# Fitting a nanobody to an Rrf2 family regulator

Our target is an Rrf2 family transcriptional regulator from Verrucomicrobiota: MFPYGKTASNAVAAMSYLAEGSGDPYFRASSVSISKGRNISKPLVAKVLTILSQAGLVGGAPGPGGGYYLAKPASEIFLIDIVRLFEKTEEADRCPFGPHWCGHNDPCPLHDQIVALRESGRTFLDETSLEVFVKNKSSDLV

Our starting binder is a 114-residue nanobody: DVQLQESGGGLVQAGGSLRLSCAASGSIDSLYSMGWWRQAPGKEREFVARIFRSGRTKLADSVKGRFTISIDSAENTLALQMNRLKPEDTAVYYCFARSDREYWGQGTQVTVSS

Predicted complex (target, then binder):
Amino acid sequence: MFPYGKTASNAVAAMSYLAEGSGDPYFRASSVSISKGRNISKPLVAKVLTILSQAGLVGGAPGPGGGYYLAKPASEIFLIDIVRLFEKTEEADRCPFGPHWCGHNDPCPLHDQIVALRESGRTFLDETSLEVFVKNKSSDLV
Amino acid sequence: DVQLQESGGGLVQAGGSLRLSCAASGSIDSLYSMGWWRQAPGKEREFVARIFRSGRTKLADSVKGRFTISIDSAENTLALQMNRLKPEDTAVYYCFARSDREYWGQGTQVTVSS
């Protein structure tokens, strides 16, 4: 459904794991816990967490007693914020039938349908925050 | 780059109304969403309202039913209609826009007298 690769998908999965525990301000997760909780290899978790930390989406302390957490509230981290770190936006605008056809003076017969699908995917990424993954929000326990 | 300019703040009696405006210019086609945040004296900045490119909106629970967010695409102007204002709505209101980075206006003061 979504036009992004395996690394971006694993980054979203890792972030969703951190979001699930983020209702607790003291929650931290190890790379091992993320690896097990989302079935992501440990090397790929390490790669993804490095990129996410450099982008300011993940905080963490290395070593014993450390762990990872969301650097912003889950309600302020959107899927596009994660995906854009692993996908090139200019490639997302390319026509699936070739670079010389769509988006020019001579659009293909499916142009309007492809644009609508692309906009729907973009809307999903733009409007979906990690808040949907949070378990037991403190204000909603009742 | 995006530039944001707020207007419409002022003094109003409790129960009254104000309409805030935010003129947006620059590379606005790249924005994911626009909205309003506010900061009362001695408090953290808090979310008020957001509008996405699709036109879908989200409002903070404290302002639902009283505030409406909209955008005039012809004028590239974001608006916040604030009705049934309360003294606790007193704050500096910031226009906010988001893409791969965050853009903030200078803020406009709203004061609601009891």
């Amino acid at each position: 459904m979504f036009p992004y690769g395996k690394t971006a998908s694993n980054a979203v999965a890792a972030m969703s794991y951190l979001a699930e525990g983020s209702g607790d301000p003291y929650f931290r997760a190890s790379s091992v816990s993320i690896s097990k909780g989302r079935n992501i290899s440990k090397p790929l978790v390490a790669k993804v967490l490095t990129i996410l930390s450099q982008a300011g989406l993940v905080g963490g302390a290395p070593g014993p007693g450390g762990g990872y957490y969301l650097a912003k509230p889950a309600s302020e981290i959107f899927l596009i914020d994660i995906v854009r770190l692993f996908e090139k936006t200019e490639e997302a605008d390319r026509c699936p039938f070739g670079p010389h056809w769509c988006g020019h003076n001579d659009p293909c017969p499916l142009h309007d349908q492809i644009v609508a699908l692309r906009e729907s995917g973009r809307t999903f990424l733009d409007e979906t925050s990690l808040e949907v993954f949070v378990k037991n929000k403190s204000s909603d326990l009742v | 780059d995006v530039q944001l300019q707020e207007s419409g703040g002022g003094l109003v009696q409790a129960g009254g109304s104000l309409r805030l405006s935010c003129a947006a210019s620059g590379s606005i086609d790249s924005l994911y969403s626009m909205g309003w945040w506010r900061q009362a004296p001695g408090k953290e900045r808090e979310f008020v309202a957001r509008i996405f490119r699709s036109g879908r909106t989200k409002l903070a629970d404290s302002v639902k039913g009283r505030f409406t967010i909209s955008i005039d695409s012809a004028e590239n102007t974001l608006a916040l209609q604030m009705n049934r204002l309360k003294p606790e709505d007193t704050a500096v209101y910031y226009c906010f826009a988001r893409s791969d980075r965050e853009y903030w206006g200078q803020g406009t003061q709203v004061t609601v007298s009891s």

The site is mostly helical. The target offers hydrophobic Phe78 and Ile80 among acidic Glu76, Asp81, Asp126 and Glu127 and basic Lys72, Arg84 and Arg122. Every structure and outcome here is a computed prediction, not an experimental result.

Each trial makes substitutions in the working design, the best binder so far. Numbering runs sequentially along each chain, not by an antibody scheme.

## The loops around the target's Phe78 and Ile80

Would Arg98Phe with Ser99Pro make the binder better? Probably not; it looks far worse. Binder Arg98 lies against the target's Phe78 and pairs with its Asp81, which Ser99 grazes. Phenylalanine drops the charge and proline constrains the backbone. Either might matter, but the variant cannot be placed reliably.

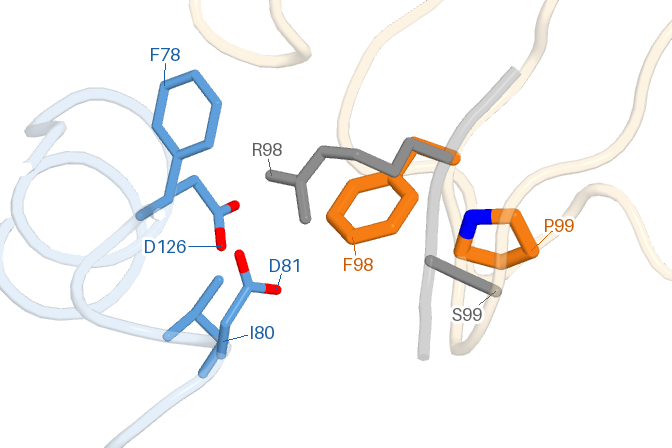
Arg98Phe and Ser99Pro overlaid on the earlier pose, with old side chains gray, new ones orange, and target Phe78, Ile80, Asp81 and Asp126 blue. Each close-up shows one of several predicted models, with close polar atoms joined by dashes; a bond that most other predictions lack is treated as absent in the text.

Do Arg50Lys, Ser54Asp and Asp100Tyr reduce affinity for the target? Yes, predicted affinity falls sharply. The original Arg50 and Asp100 rest on the target's Phe78 and Arg84 respectively, while Ser54 hydrogen-bonds to its Glu127. An aspartate could repel that glutamate, though no dependable pose emerges to check.

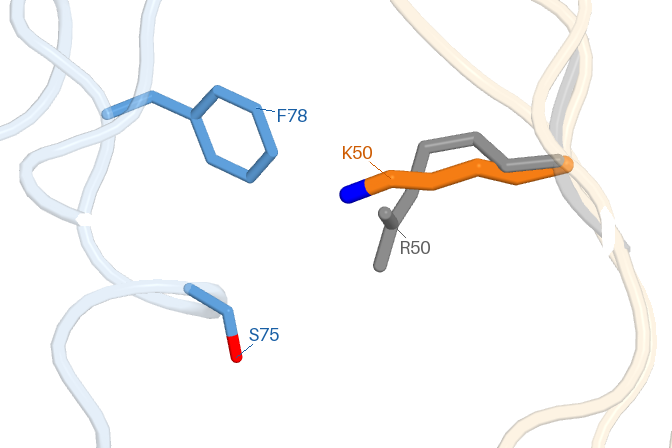
Arg50Lys overlaid on the earlier pose, with target Ser75 and Phe78.

Is Tyr32Phe with Arg56Lys favourable for binding? No, it is predicted to be unfavourable. The ring at 32 keeps the target's Ile80 but trades its Asp126 for Arg84. Lysine still touches target Glu127 but loses arginine's salt bridge and its hydrogen bond to the backbone, perhaps through shorter reach. Binder Arg98 also leaves the target's Phe78 and approaches its like-charged Lys72.

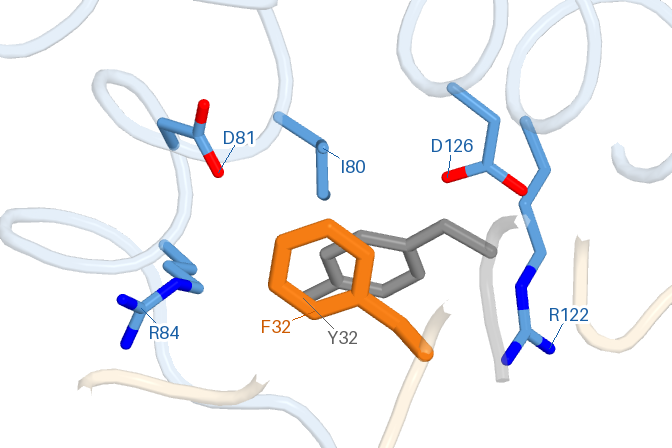
Tyr32Phe with target Ile80, Asp81, Arg84, Arg122 and Asp126.

## Binder Phe52 and its surroundings

Would Phe52Ala, Arg53His and Lys58Arg improve the binder? Probably not; it looks far worse. Phe52 spans the target's Phe78, Asp126 and Glu127, Arg53 sits near its Arg122, and Lys58 pairs with its Glu131. The new contacts are uncertain, but alanine could hardly cover the ring's surface.

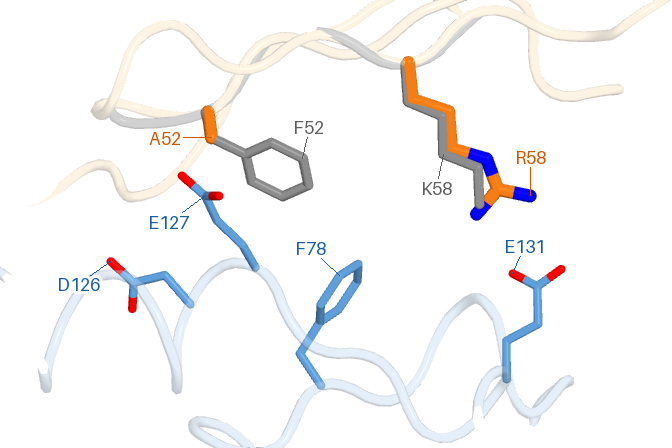
Lys58Arg and Phe52Ala overlaid on the earlier pose, with target Phe78, Asp126, Glu127 and Glu131.

Does Arg50Lys with Phe52Leu weaken binding? Yes, greatly, in the prediction. Both original residues press on the target's Phe78, and the variant finds no convincing position. Charge and hydrophobicity are preserved, so their flat shapes may be what suits that ring.

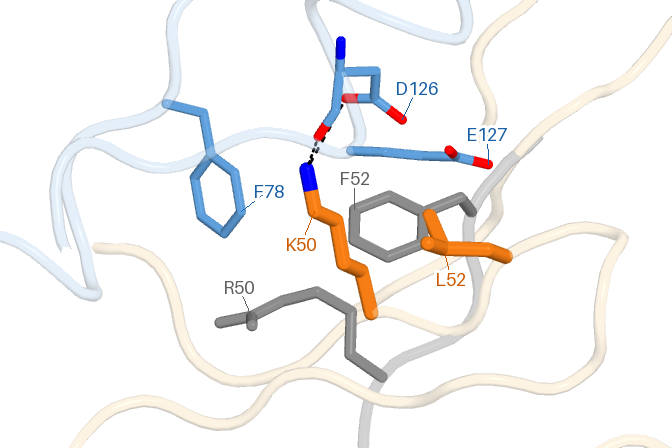
Arg50Lys and Phe52Leu with target Phe78, Asp126 and Glu127.

Could you say whether Phe52Ile, Lys58Ala and Asp100Thr favour binding? They are predicted to be strongly unfavourable. They remove the ring on the target's Phe78 and the charge paired with its Glu131, and alter the residue against its Arg84. With no trustworthy pose, we cannot divide the blame.

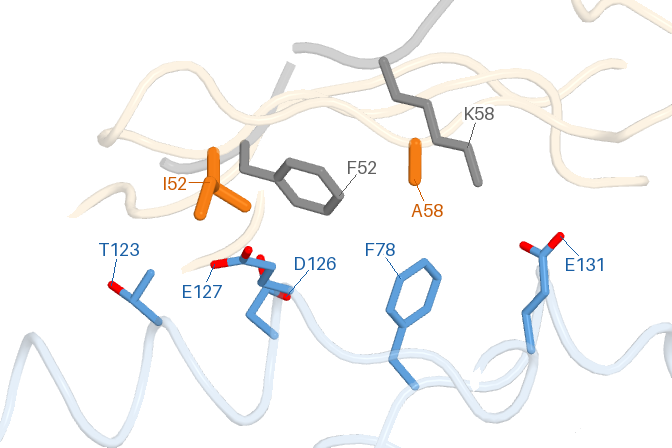
Phe52Ile and Lys58Ala with target Phe78, Thr123, Asp126, Glu127 and Glu131.

Would Arg53Ser with Lys58Asn make a better binder? Probably not; it looks far worse. Removing a positive charge near the target's Arg122 ought to ease repulsion, although the salt bridge to its Glu131 goes too. The variant has no clear placement, and the old contacts do not explain so large a fall.

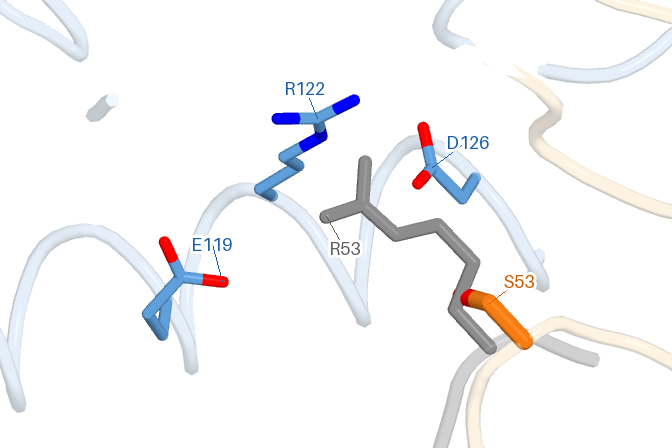
Arg53Ser with target Glu119, Arg122 and Asp126.

Does Phe52Lys with Arg98Trp lower affinity? Yes, modelled affinity drops steeply. Both original side chains touch the target's Phe78. A flexible charge replacing one and a bulky ring replacing the other may spoil that fit, though their own contacts remain unresolved.

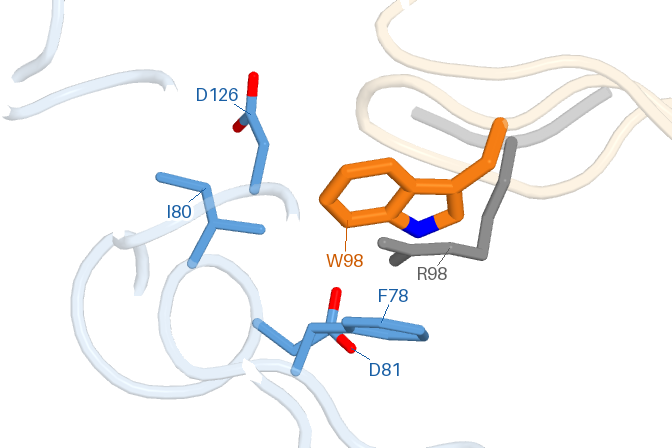
Arg98Trp overlaid on the earlier pose, with target Phe78, Ile80, Asp81 and Asp126.

## Binder position 32 and the polar contacts

Is Tyr32Trp with Ser54Ala a favourable change? No, the prediction is strongly unfavourable. Tryptophan may be too large for tyrosine's place on the target's Ile80 and Asp126, and alanine lacks the hydroxyl that bonds to its Glu127. No reliable pose distinguishes these explanations.

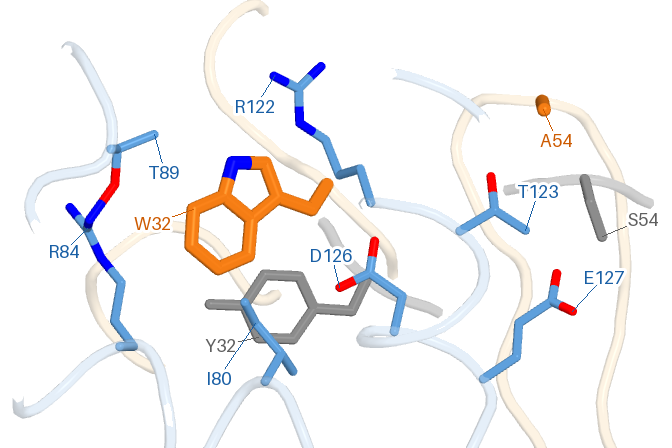
Tyr32Trp and Ser54Ala with target Ile80, Arg84, Thr89, Arg122, Thr123, Asp126 and Glu127.

Would Tyr32Arg with Asp100Gly improve the binder? Probably, yes, and this variant replaces the start as the working design. Arg32 keeps tyrosine's packing and adds salt bridges to the target's Asp81 and Asp126, despite nearing its Arg84, which Gly100 only brushes. Binder Ser54 gains a backbone hydrogen bond to target Glu127, while binder Arg56 loses its packing there and Arg53 moves away from target Arg122. Better charge matching may help, but neither substitution is tested alone.

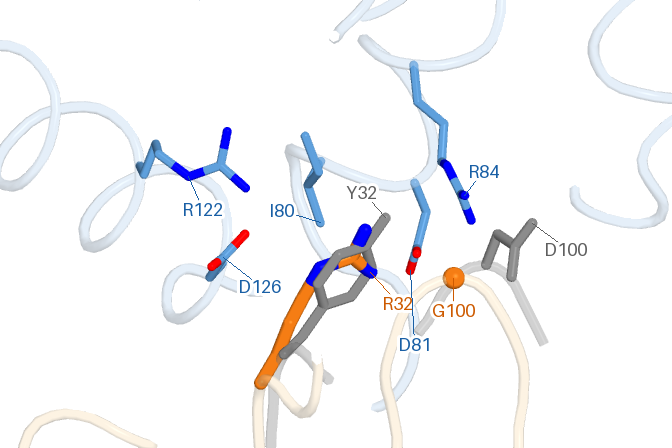
Tyr32Arg and Asp100Gly with target Ile80, Asp81, Arg84, Arg122 and Asp126.

Do Arg50Pro, Arg56Gln and Gly100Arg reduce affinity? Yes, the computed loss is large. In the working design, Arg50 pairs with the target's Glu76 and Arg56 with its Glu127. Both charges vanish, proline may distort the strand, and Arg100 could repel target Arg84, though the variant's position is uncertain.

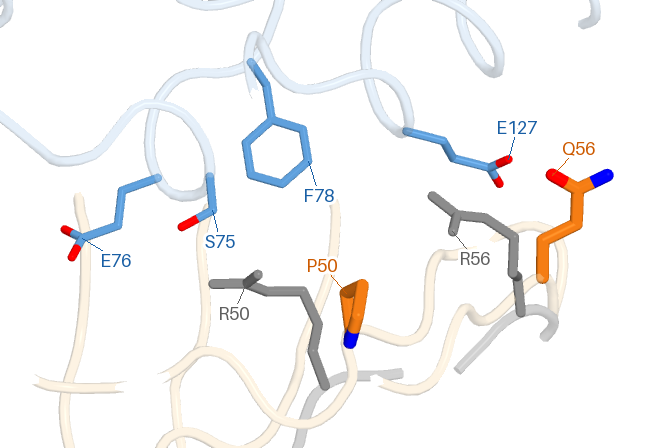
Arg50Pro and Arg56Gln with target Ser75, Glu76, Phe78 and Glu127.

## Around the target's Glu131 and Arg84

Would you call Lys58Asn with Ser99Gly favourable for binding? Yes, it is predicted to be, and both substitutions carry forward. Asn58 gives up the salt bridge to the target's Glu131 and finds no lasting partner, while Gly99 just reaches its Arg84. These contacts do not explain the gain, but that bridge appears dispensable here.

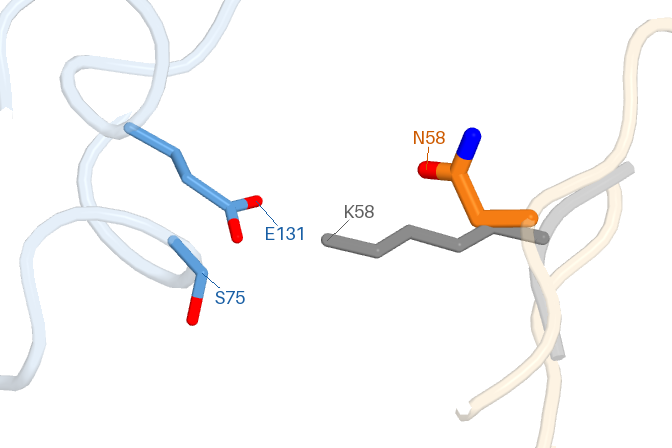
Lys58Asn with target Ser75 and Glu131.

Would the reversions Arg32Tyr and Gly100Asp make the binder better? Probably not; it looks about unchanged, so the working design stays. Tyr32 keeps the target's Ile80 and leans on its Arg84, but loses Asp126 and the Asp81 salt bridge. Asp100 gains a backbone hydrogen bond with that Arg84, while binder Ser54 loses one with target Glu127. These may offset each other, and the earlier pair's advantage seems to depend on context.

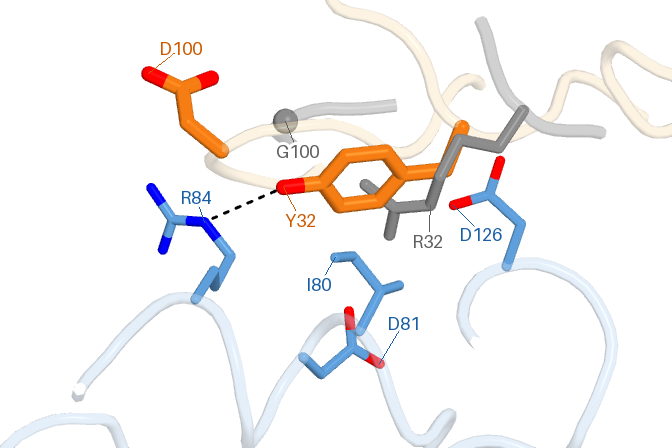
Arg32Tyr and Gly100Asp with target Ile80, Asp81, Arg84 and Asp126.

Do Ile28Val, Asn58Glu and Gly100Asp reduce affinity? No, they raise predicted affinity, and all are kept. Positions 28 and 58 have no persistent target contact before or after. Asp100 makes a backbone hydrogen bond with the target's Arg84, while binder Arg50 leaves target Phe78 and binder Arg98 loses its bridge to target Asp81. The new bond may contribute, but the contacts do not single out a cause.

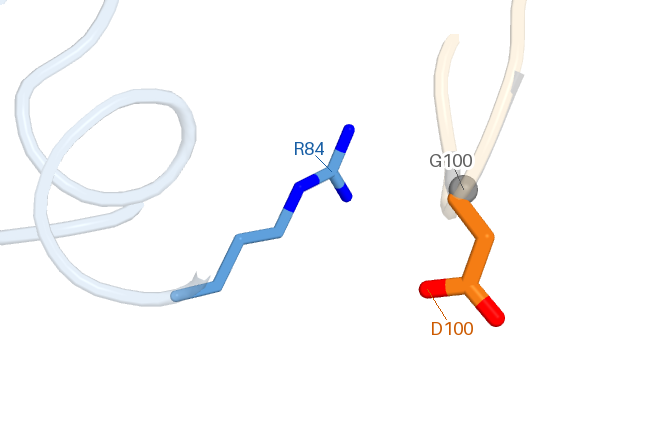
Gly100Asp with target Arg84.

Are Arg50Tyr, Phe52Asn and Asp100Asn favourable for binding? No, they are predicted to be very unfavourable. Arg50 now bonds to the target's Ser75 backbone and pairs with its Glu76, Phe52 covers its Phe78 and Glu127, and Asp100 holds its Arg84. Losing both charges and the ring at 52 plausibly costs too much, and no credible pose remains.

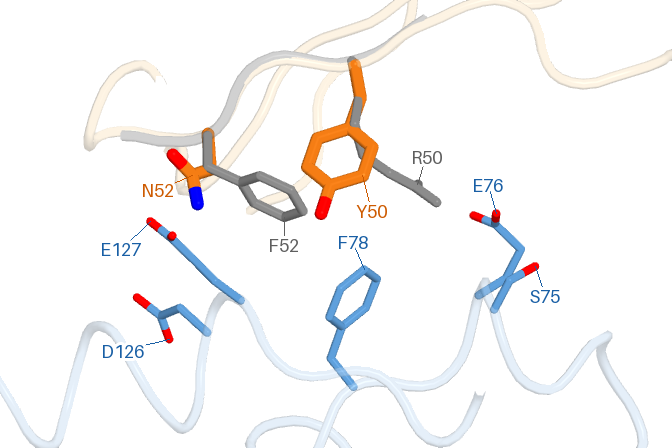
Arg50Tyr and Phe52Asn overlaid on the earlier pose, with target Ser75, Glu76, Phe78, Asp126 and Glu127.

## The whole interface

The best design carries Ile28Val, Tyr32Arg, Lys58Glu and Ser99Gly, with Asp100 restored. It is predicted to bind far better than the start, though confidence in its interface is only moderate.

Its sequence is: DVQLQESGGGLVQAGGSLRLSCAASGSVDSLRSMGWWRQAPGKEREFVARIFRSGRTELADSVKGRFTISIDSAENTLALQMNRLKPEDTAVYYCFARGDREYWGQGTQVTVSS

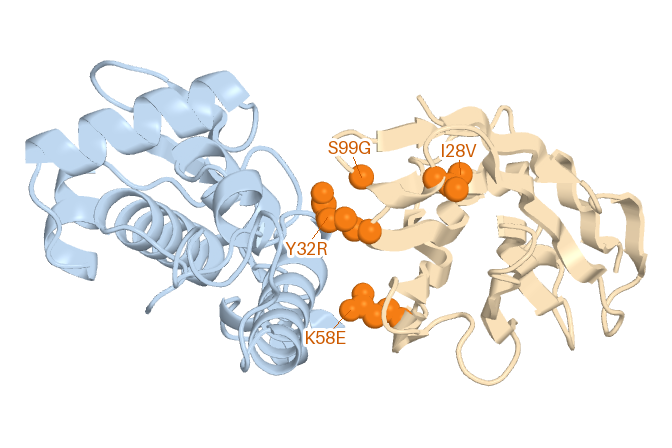
The final complex, with the target pale blue, the binder pale orange, and side chains that differ from the start as orange spheres.

So what does this target want? The predictions favour an aromatic Phe52 against the target's Phe78, with arginines facing the surrounding acids: binder Arg50 and Arg98 at target Glu76, and Arg56 at target Glu127. They also favour keeping the binder's small, hydrogen-bonding Ser54 at that Glu127. Binder Arg32 suits the target's Ile80 and Asp81, although tyrosine alongside Asp100 can serve comparably.

The target's basic side meets binder acids, with Asp100 at its Arg84 and the never-varied Glu102 at its Lys72. Binder position 58 needs no positive charge, and glycine is acceptable at 99.

The predictions argue against replacing binder Arg50, Phe52, Arg53, Ser54, Arg56 or Arg98, even conservatively. Every variant that changes one fares worse, though always in company with other substitutions, so each position's importance remains an inference.